The target is a bacterial CheW-like domain-containing protein.

Target sequence: MKESSDNSIKSRTIEKDIEFNQWVTFNINNELFAIDALQVREVLKYSEITPVPSTNAYVRGLINLRGKVVTVIDTRLMFSLAHREPDDDTNIILVDFNQEEMVGFIVDSVDEVVDIPMKSIEVAPKFSDNDTKSGFVKGVTFYNNNLIILLEIQKIISYITPAIEDETPGF

Starting minibinder sequence: NDREFNRLAEQSFRRFRAAYYAFLAIFEGNDDEDLREDRRRLERLLEEAWRLLRIFVRDRSYDAYRELRRVLREIERILRRLQ

Predicted structure:
């Protein structure tokens, strides 16, 4: 619930032998996922995306963010889920792609920033690949009555990098 | 009600977790040829249990919960035999 506060932010992070990390939680297909809050630059409401030709269906296109071109990824398609039409809850989560560029991830909705005790994070199950993308999962936790799948954003970035660098328009 | 759902979801997660760690304890770093079929069957069952747990939590599907219980019992039966 705490997004920020004065000195209480510091006392929040130093509570009695329990270490916390902050996560931005979001929904894809009614499942709750999270990315380390320190990796998130910005959360935008969904806006019209300029389509680009791509061999990867999950590359939806481009947006212009204050003069910068940002490639936008459809997380549902990246996870091999059916496409969903955007609605008023649809958001784009922006993260750094490299030192000069950002990438956006379309999600069904953004929930909140939560403090998750690091000791509550369990090893993510790893199986033979039938749903892909277990390499993107840093861990899982059952916290505040929610099953949360914690994603490793850098592995996602590595996965999509070829599609972005080979298919981003050169304007 | 919400309290019962939360209890069952947390219980199911802990049960799945225990089974998964027991699987790892038996098979991580272990190439025993006599166990290869049990390993493959457990991997399939654990993958199915994980899928069912996510469906139960996502949709509050008690049909998925019932099937999850069945799959977890089979996993646990195999693990007990191997210990």
């Amino acid at each position: 619930m705490k997004e920020s506060s004065d000195n209480s932010i510091k006392s929040r992070t130093i509570e009695k032998d329990i270490e916390f990390n902050q996560w931005v939680t979001f929904n894809i297909n009614n499942e709750l996922f999270a990315i380390d809050a320190l990796q998130v630059r910005e959360v935008l409401k969904y806006s019209e995306i300029t389509p680009v030709p791509s061999t990867n269906a999950y590359v939806r296109g481009l947006i212009n963010l204050r003069g910068k071109v940002v490639t936008v990824i459809d997380t549902r398609l990246m996870f091999s889920l059916a496409h969903r039409e955007p609605d008023d809850d649809t958001n784009i989560i922006l993260v750094d792609f490299n030192q000069e560029e950002m990438v956006g991830f379309i999600v069904d909705s953004v929930d909140e920033v939560v403090d998750i005790p690091m000791k509550s994070i369990e090893v993510a199950p790893k199986f033979s690949d039938n749903d892909t993308k277990s390499g993107f999962v840093k861990g899982v936790t059952f916290y505040n009555n929610n099953l949360i799948i914690l994603l490793e954003i850098q592995k996602i970035i590595s996965y999509i990098t070829p599609a972005i660098e080979d298919e981003t328009p050169g304007f | 009600n919400d309290r019962e759902f939360n209890r069952l979801a947390e219980q199911s997660f802990r049960r799945f977790r225990a089974a998964y760690y027991a699987f790892l304890a038996i098979f991580e770093g272990n190439d025993d040829e006599d166990l290869r079929e049990d390993r493959r069957r457990l991997e399939r069952l654990l993958e199915e249990a994980w899928r069912l747990l996510r469906i139960f939590v996502r949709d509050r599907s008690y049909d998925a919960y019932r099937e999850l219980r069945r799959v977890l019992r089979e996993i646990e039966r195999i693990l007990r035999r191997l210990q």

All structures and binding effects described here come from prediction rather than measurement.

## Trial 1: position 50

Trp50Tyr, in the binder's second helix, ranks lower than the parent (the best design so far, here the starting one). Trp50 packs against target Pro125, Val140 and Leu147, whereas the variant has no reliable modelled pose. In this parent, the smaller ring may cover that hydrophobic patch less well.

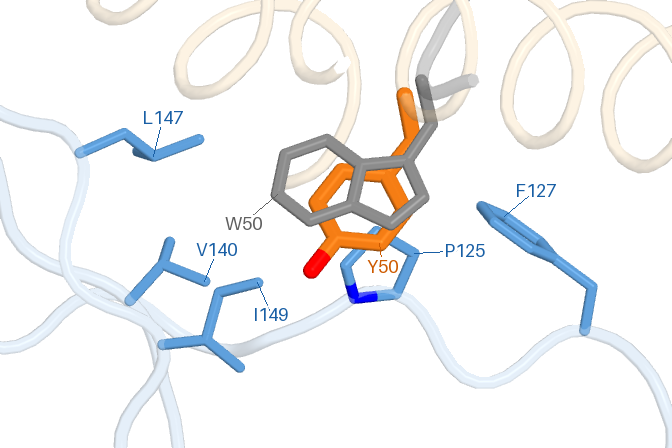
Trp50Tyr near Pro125, Val140 and Leu147, with the old side chain gray, the new one orange and target residues blue. These views use one predicted model apiece and draw its polar contacts as dashes; the text follows the consensus of the predictions, so the two can differ.

## Trial 2: position 9

Ala9Trp, in the first helix, gives a much poorer predicted binder. Ala9 lies against target Phe142. The variant cannot be placed with confidence, so crowding by the bulky indole is only a plausible explanation.

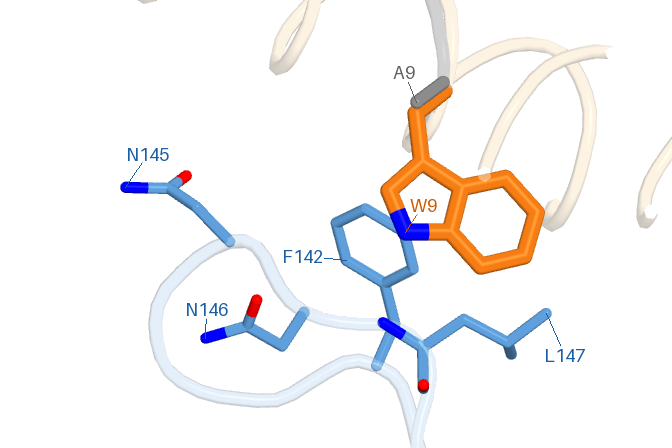
Ala9Trp laid onto the parent's pose, near target Phe142 and Asn145.

## Trial 3: position 58

With Arg58Gln in the second helix, the design ranks lower. Arg58 rests against target Asn30 and Glu31, while the variant's pose is uncertain. Glutamine is shorter and lacks a positive charge, which may make it a poorer match for the acidic Glu31.

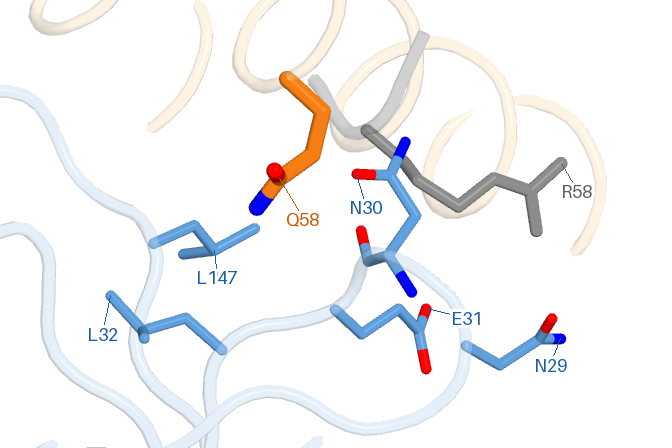
Arg58Gln near target Asn29, Asn30 and Glu31.

## Trial 4: position 13

Phe13Ser ranks far below the parent. From the first helix, Phe13 contacts target Glu122, Val140, Phe142 and Leu147. No dependable pose emerges with serine, whose small polar side chain probably leaves this largely hydrophobic surface uncovered.

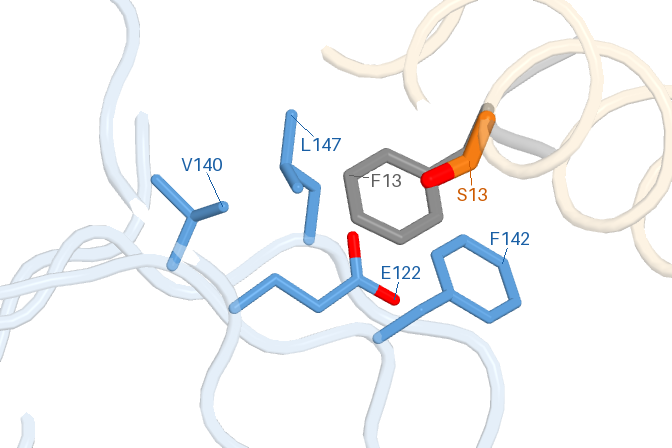
Phe13Ser near target Glu122, Val140, Phe142 and Leu147.

## Trial 5: position 58

Arg58Thr is a much poorer predicted binder. Its position on the target is unresolved, but like glutamine, threonine removes reach and charge beside target Asn30 and Glu31. It is shorter still, and its β-branching suits a helix poorly, which may explain the larger drop.

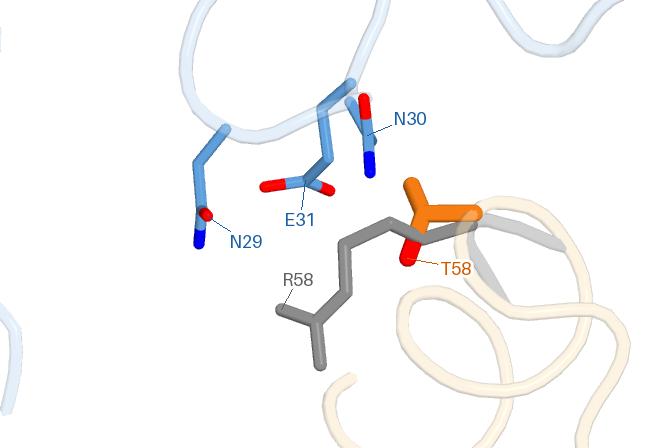
Arg58Thr laid onto the parent's pose, near target Asn30 and Glu31.

## Trial 6: position 57

Val57Phe, in the second helix, ranks far higher and becomes the parent. Valine touches only target Leu147, while phenylalanine also reaches Phe142 and Asn146. The ring appears to cover more of the target's strands, outweighing the loss of binder Ala9's packing with target Phe142 and binder Phe13's with target Val140.

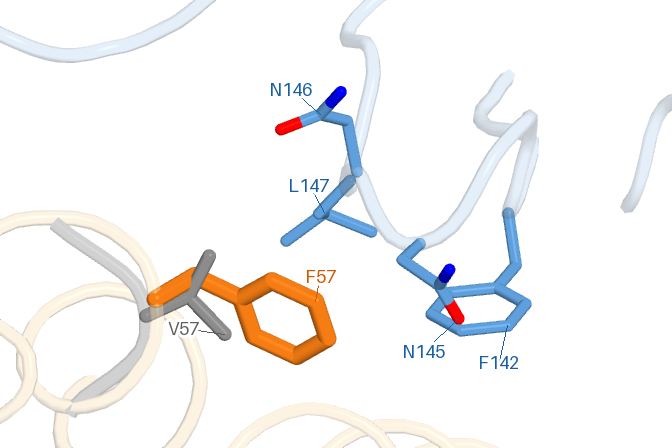
Val57Phe near target Phe142, Asn146 and Leu147.

## Trial 7: position 54

Arg54Glu yields a much poorer predicted binder. Arg54, in the second helix, forms a salt bridge with target Glu31. The variant has no trustworthy pose, but reversing the charge would be expected to turn that attraction into repulsion.

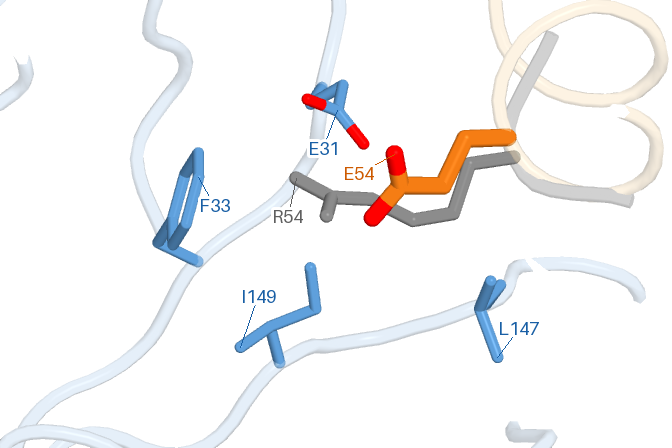
Arg54Glu laid onto the parent's pose, near target Glu31 and Ile149.

## Trial 8: positions 21 and 50

Together, Tyr21Arg and Trp50Tyr give a much better predicted binder, and both are carried forward. In the first helix, Tyr21 packs and hydrogen-bonds with target Glu122 and the Val123 residue, the latter bond going to the backbone. Arg21 instead forms a salt bridge with Glu122. Tyr50 keeps tryptophan's contacts with target Pro125 and Val140, gives up Phe127 and Leu147, and adds Ala124.

Elsewhere, binder Phe13 reaches target Thr141, binder Tyr20 hydrogen-bonds to the target's Val123 backbone, and binder Phe23 meets target Phe127. Neither substitution can be credited alone. Trp50Tyr ranks lower in trial 1, so its effect may depend on Arg21, Phe57 or both.

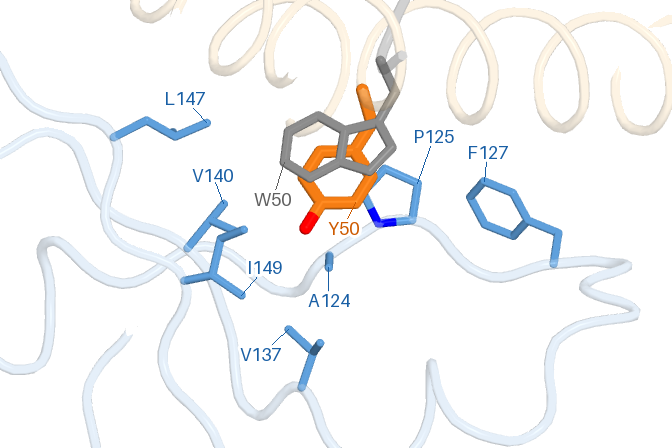
Trp50Tyr near target Ala124, Pro125, Phe127 and Val140.

## Trial 9: positions 44 and 58

The second-helix pair Arg44Ser and Arg58Leu ranks far lower. Arg44 has no stable target contact, whereas Arg58 packs against target Asn30 and Glu31 and makes a backbone hydrogen bond with Asn30. The variant's pose is unreliable. Earlier results make the loss of Arg58 the likelier cause, although the two effects are not separated.

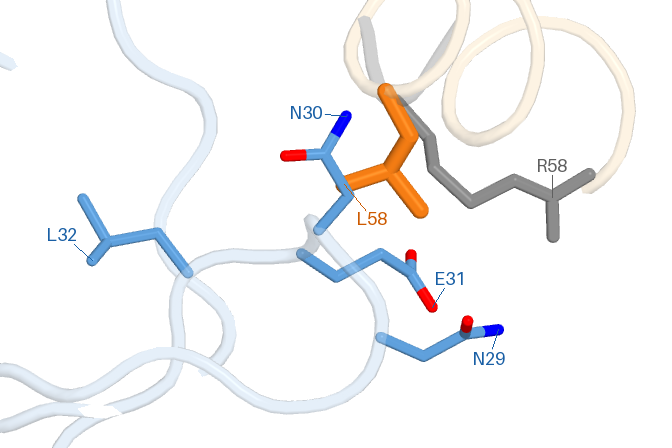
Arg58Leu laid onto the parent's pose, near target Asn30 and Glu31.

## Trial 10: position 53

Leu53His, in the second helix, makes a poorer predicted binder. Leucine packs against target Leu147, which histidine only grazes. A flat, polar ring probably fits this aliphatic contact less well.

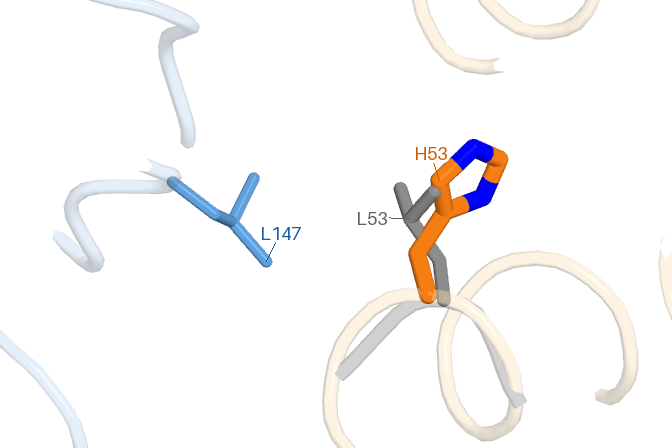
Leu53His beside target Leu147.

## Trial 11: positions 43 and 53

Combining Glu43Gly and Leu53Ile in the second helix ranks the design lower. Glycine all but loses Glu43's contact with target Phe127, while isoleucine still packs against target Leu147. The cost could come from the weakened contact, glycine's tendency to loosen helices or isoleucine's different shape.

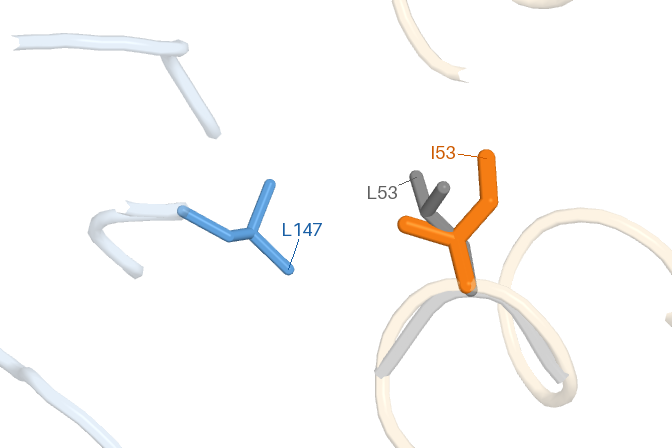
Leu53Ile beside target Leu147.

## Trial 12: positions 17 and 20

Arg17His with Tyr20Val, both in the first helix, ranks about level with the parent, which is retained. His17 hydrogen-bonds to target Glu122, where arginine packs. Val20 touches only Glu122, losing tyrosine's packing with target Val123, Pro125 and Phe127 and its hydrogen bond to the Val123 backbone.

Binder Leu46 and Tyr50 gain contacts with target Pro125 and Lys126, respectively, but binder Arg54 comes near the like-charged Lys126. These gains and losses may cancel.

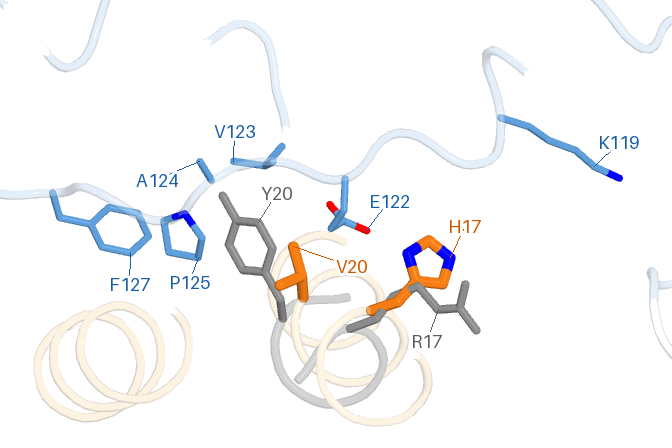
Arg17His and Tyr20Val near target Glu122, Val123, Pro125 and Phe127.

## Trial 13: position 22

Ala22Glu leaves the ranking essentially unchanged and is not kept. Neither residue at this first-helix position makes a lasting target contact, which probably explains the tolerance. Neighbouring binder Arg21 gains packing with target Glu122, to no evident benefit.

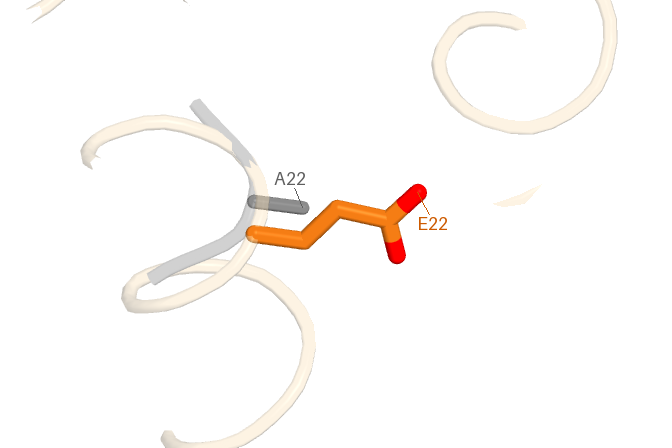
Ala22Glu, with no target residue close enough to be drawn.

## Trial 14: position 6

Asn6Gln, early in the first helix, is a poorer predicted binder. Both amides pack against target Asn145, so the contacts do not explain the decline.

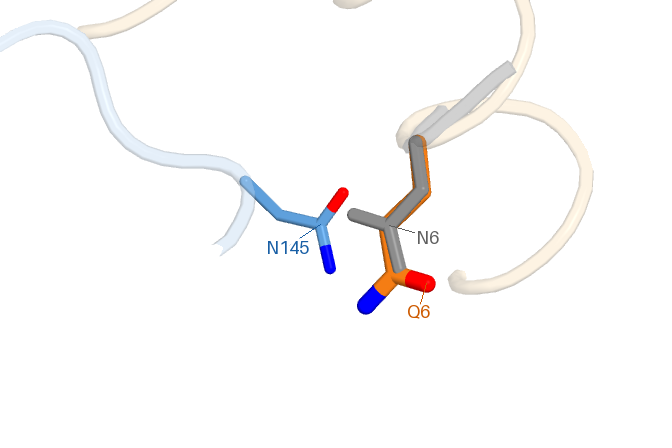
Asn6Gln beside target Asn145.

## Trial 15: position 17

Arg17Phe ranks higher and becomes the parent. Arginine packs only against target Glu122, a contact that phenylalanine keeps while adding Pro125 and Val140. Binder Phe13 also gains target Glu122 and Val140. With binder Arg21 already pairing with Glu122, position 17 seems better used for hydrophobic coverage than for charge.

Binder Tyr20 leaves target Val123 and moves its hydrogen bond to the Lys126 backbone, and binder Phe23 loses target Phe127.

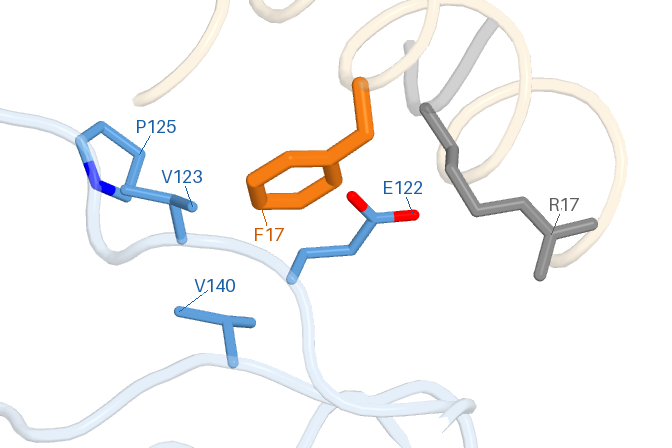
Arg17Phe near target Glu122, Pro125 and Val140.

## Trial 16: position 14

Arg14Tyr, in the first helix, is neither a better nor a poorer predicted binder to any clear degree, so the parent stays. Tyrosine packs against target Phe142, which arginine only brushes. Extra contact may add little because binder Glu10, Phe13 and Phe57 already surround that residue.

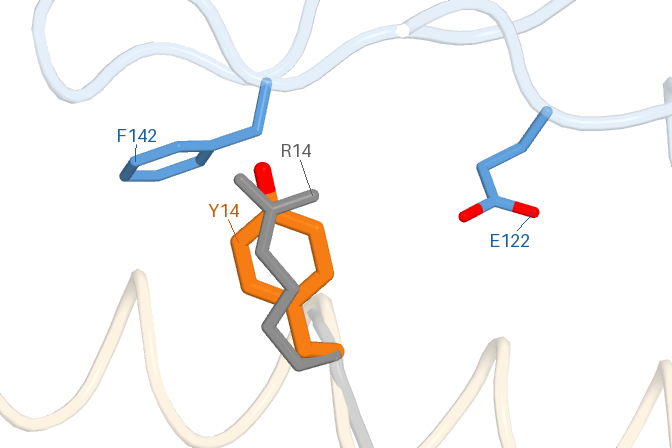
Arg14Tyr near target Glu122 and Phe142.

## Trial 17: positions 9 and 58

The variant carrying Ala9Met and Arg58Glu ranks far lower. Met9 packs against target Phe142, which alanine now scarcely reaches. Glu58 loses arginine's packing and backbone hydrogen bond with target Asn30 and sits against the like-charged Glu31. Binder Leu53 also loses target Leu147. Repulsion fits the other results at position 58, but added bulk at position 9 may contribute, as suggested by Ala9Trp.

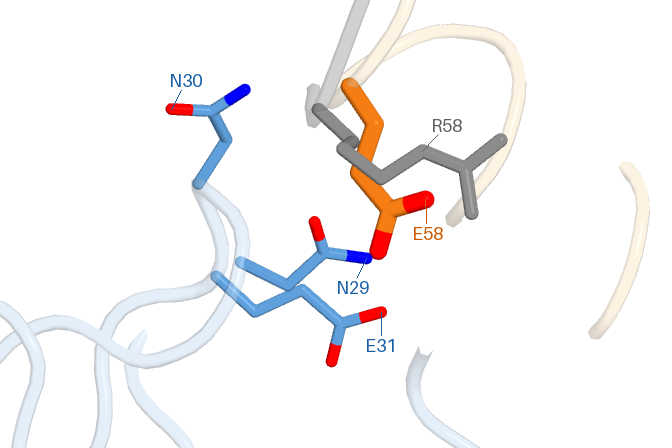
Arg58Glu near target Asn30 and Glu31.

## Trial 18: position 43

With Glu43Gln, the design ranks about the same, and the parent is kept. Both side chains make only marginal contact with target Phe127, and binder Tyr20 loses its packing with that residue. The charge at this peripheral position appears to matter little.

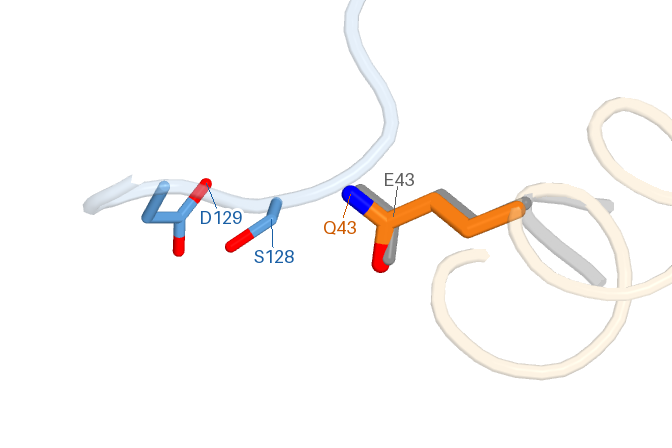
Glu43Gln near target Ser128 and Asp129.

## The resulting design

The best design is that of trial 15, carrying Arg17Phe, Tyr21Arg, Trp50Tyr and Val57Phe. It is a much better predicted binder than the starting design, and its interface is modelled with confidence.

Final sequence: NDREFNRLAEQSFRRFFAAYRAFLAIFEGNDDEDLREDRRRLERLLEEAYRLLRIFFRDRSYDAYRELRRVLREIERILRRLQ

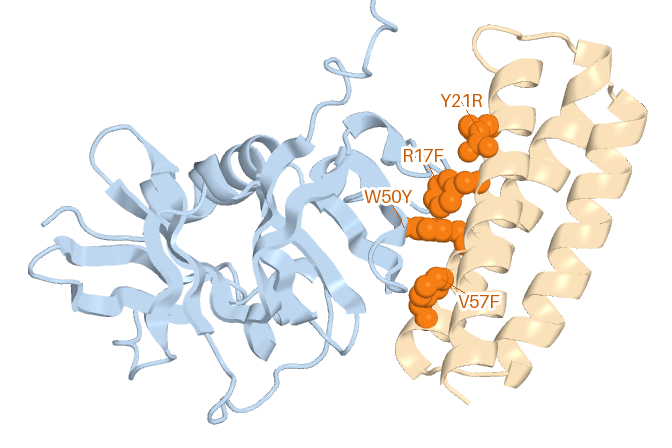
The final complex, with the target pale blue, the binder pale orange and the side chains that differ from the start as orange spheres.

## What the target favors

The predictions favor hydrophobic coverage of the target's strands at Val140, Phe142 and Leu147, supplied by phenylalanines at binder positions 13 and 57 and by Leu53. Binder Phe17 extends this coverage to the target's loop at Pro125. Binder Phe16, Tyr20, Leu46 and Tyr50 also lie along Pro125 or Phe127, although Tyr20 can be replaced alongside Arg17His, and Tyr50 is favored only in combination with other substitutions.

Around this core, the predictions favor positive charge facing the target's acidic residues. Binder Arg21 pairs with target Glu122, binder Arg54 pairs with target Glu31, and binder Arg58 rests against target Asn30 and Glu31. Every variant that replaces Arg58 ranks lower.

They disfavor acidic side chains near target Glu31, as well as serine at binder position 13, histidine at 53, tryptophan at 9 and glutamine at 6. Binder positions 14, 22 and 43 accept tyrosine, glutamate and glutamine, respectively, with no predicted gain.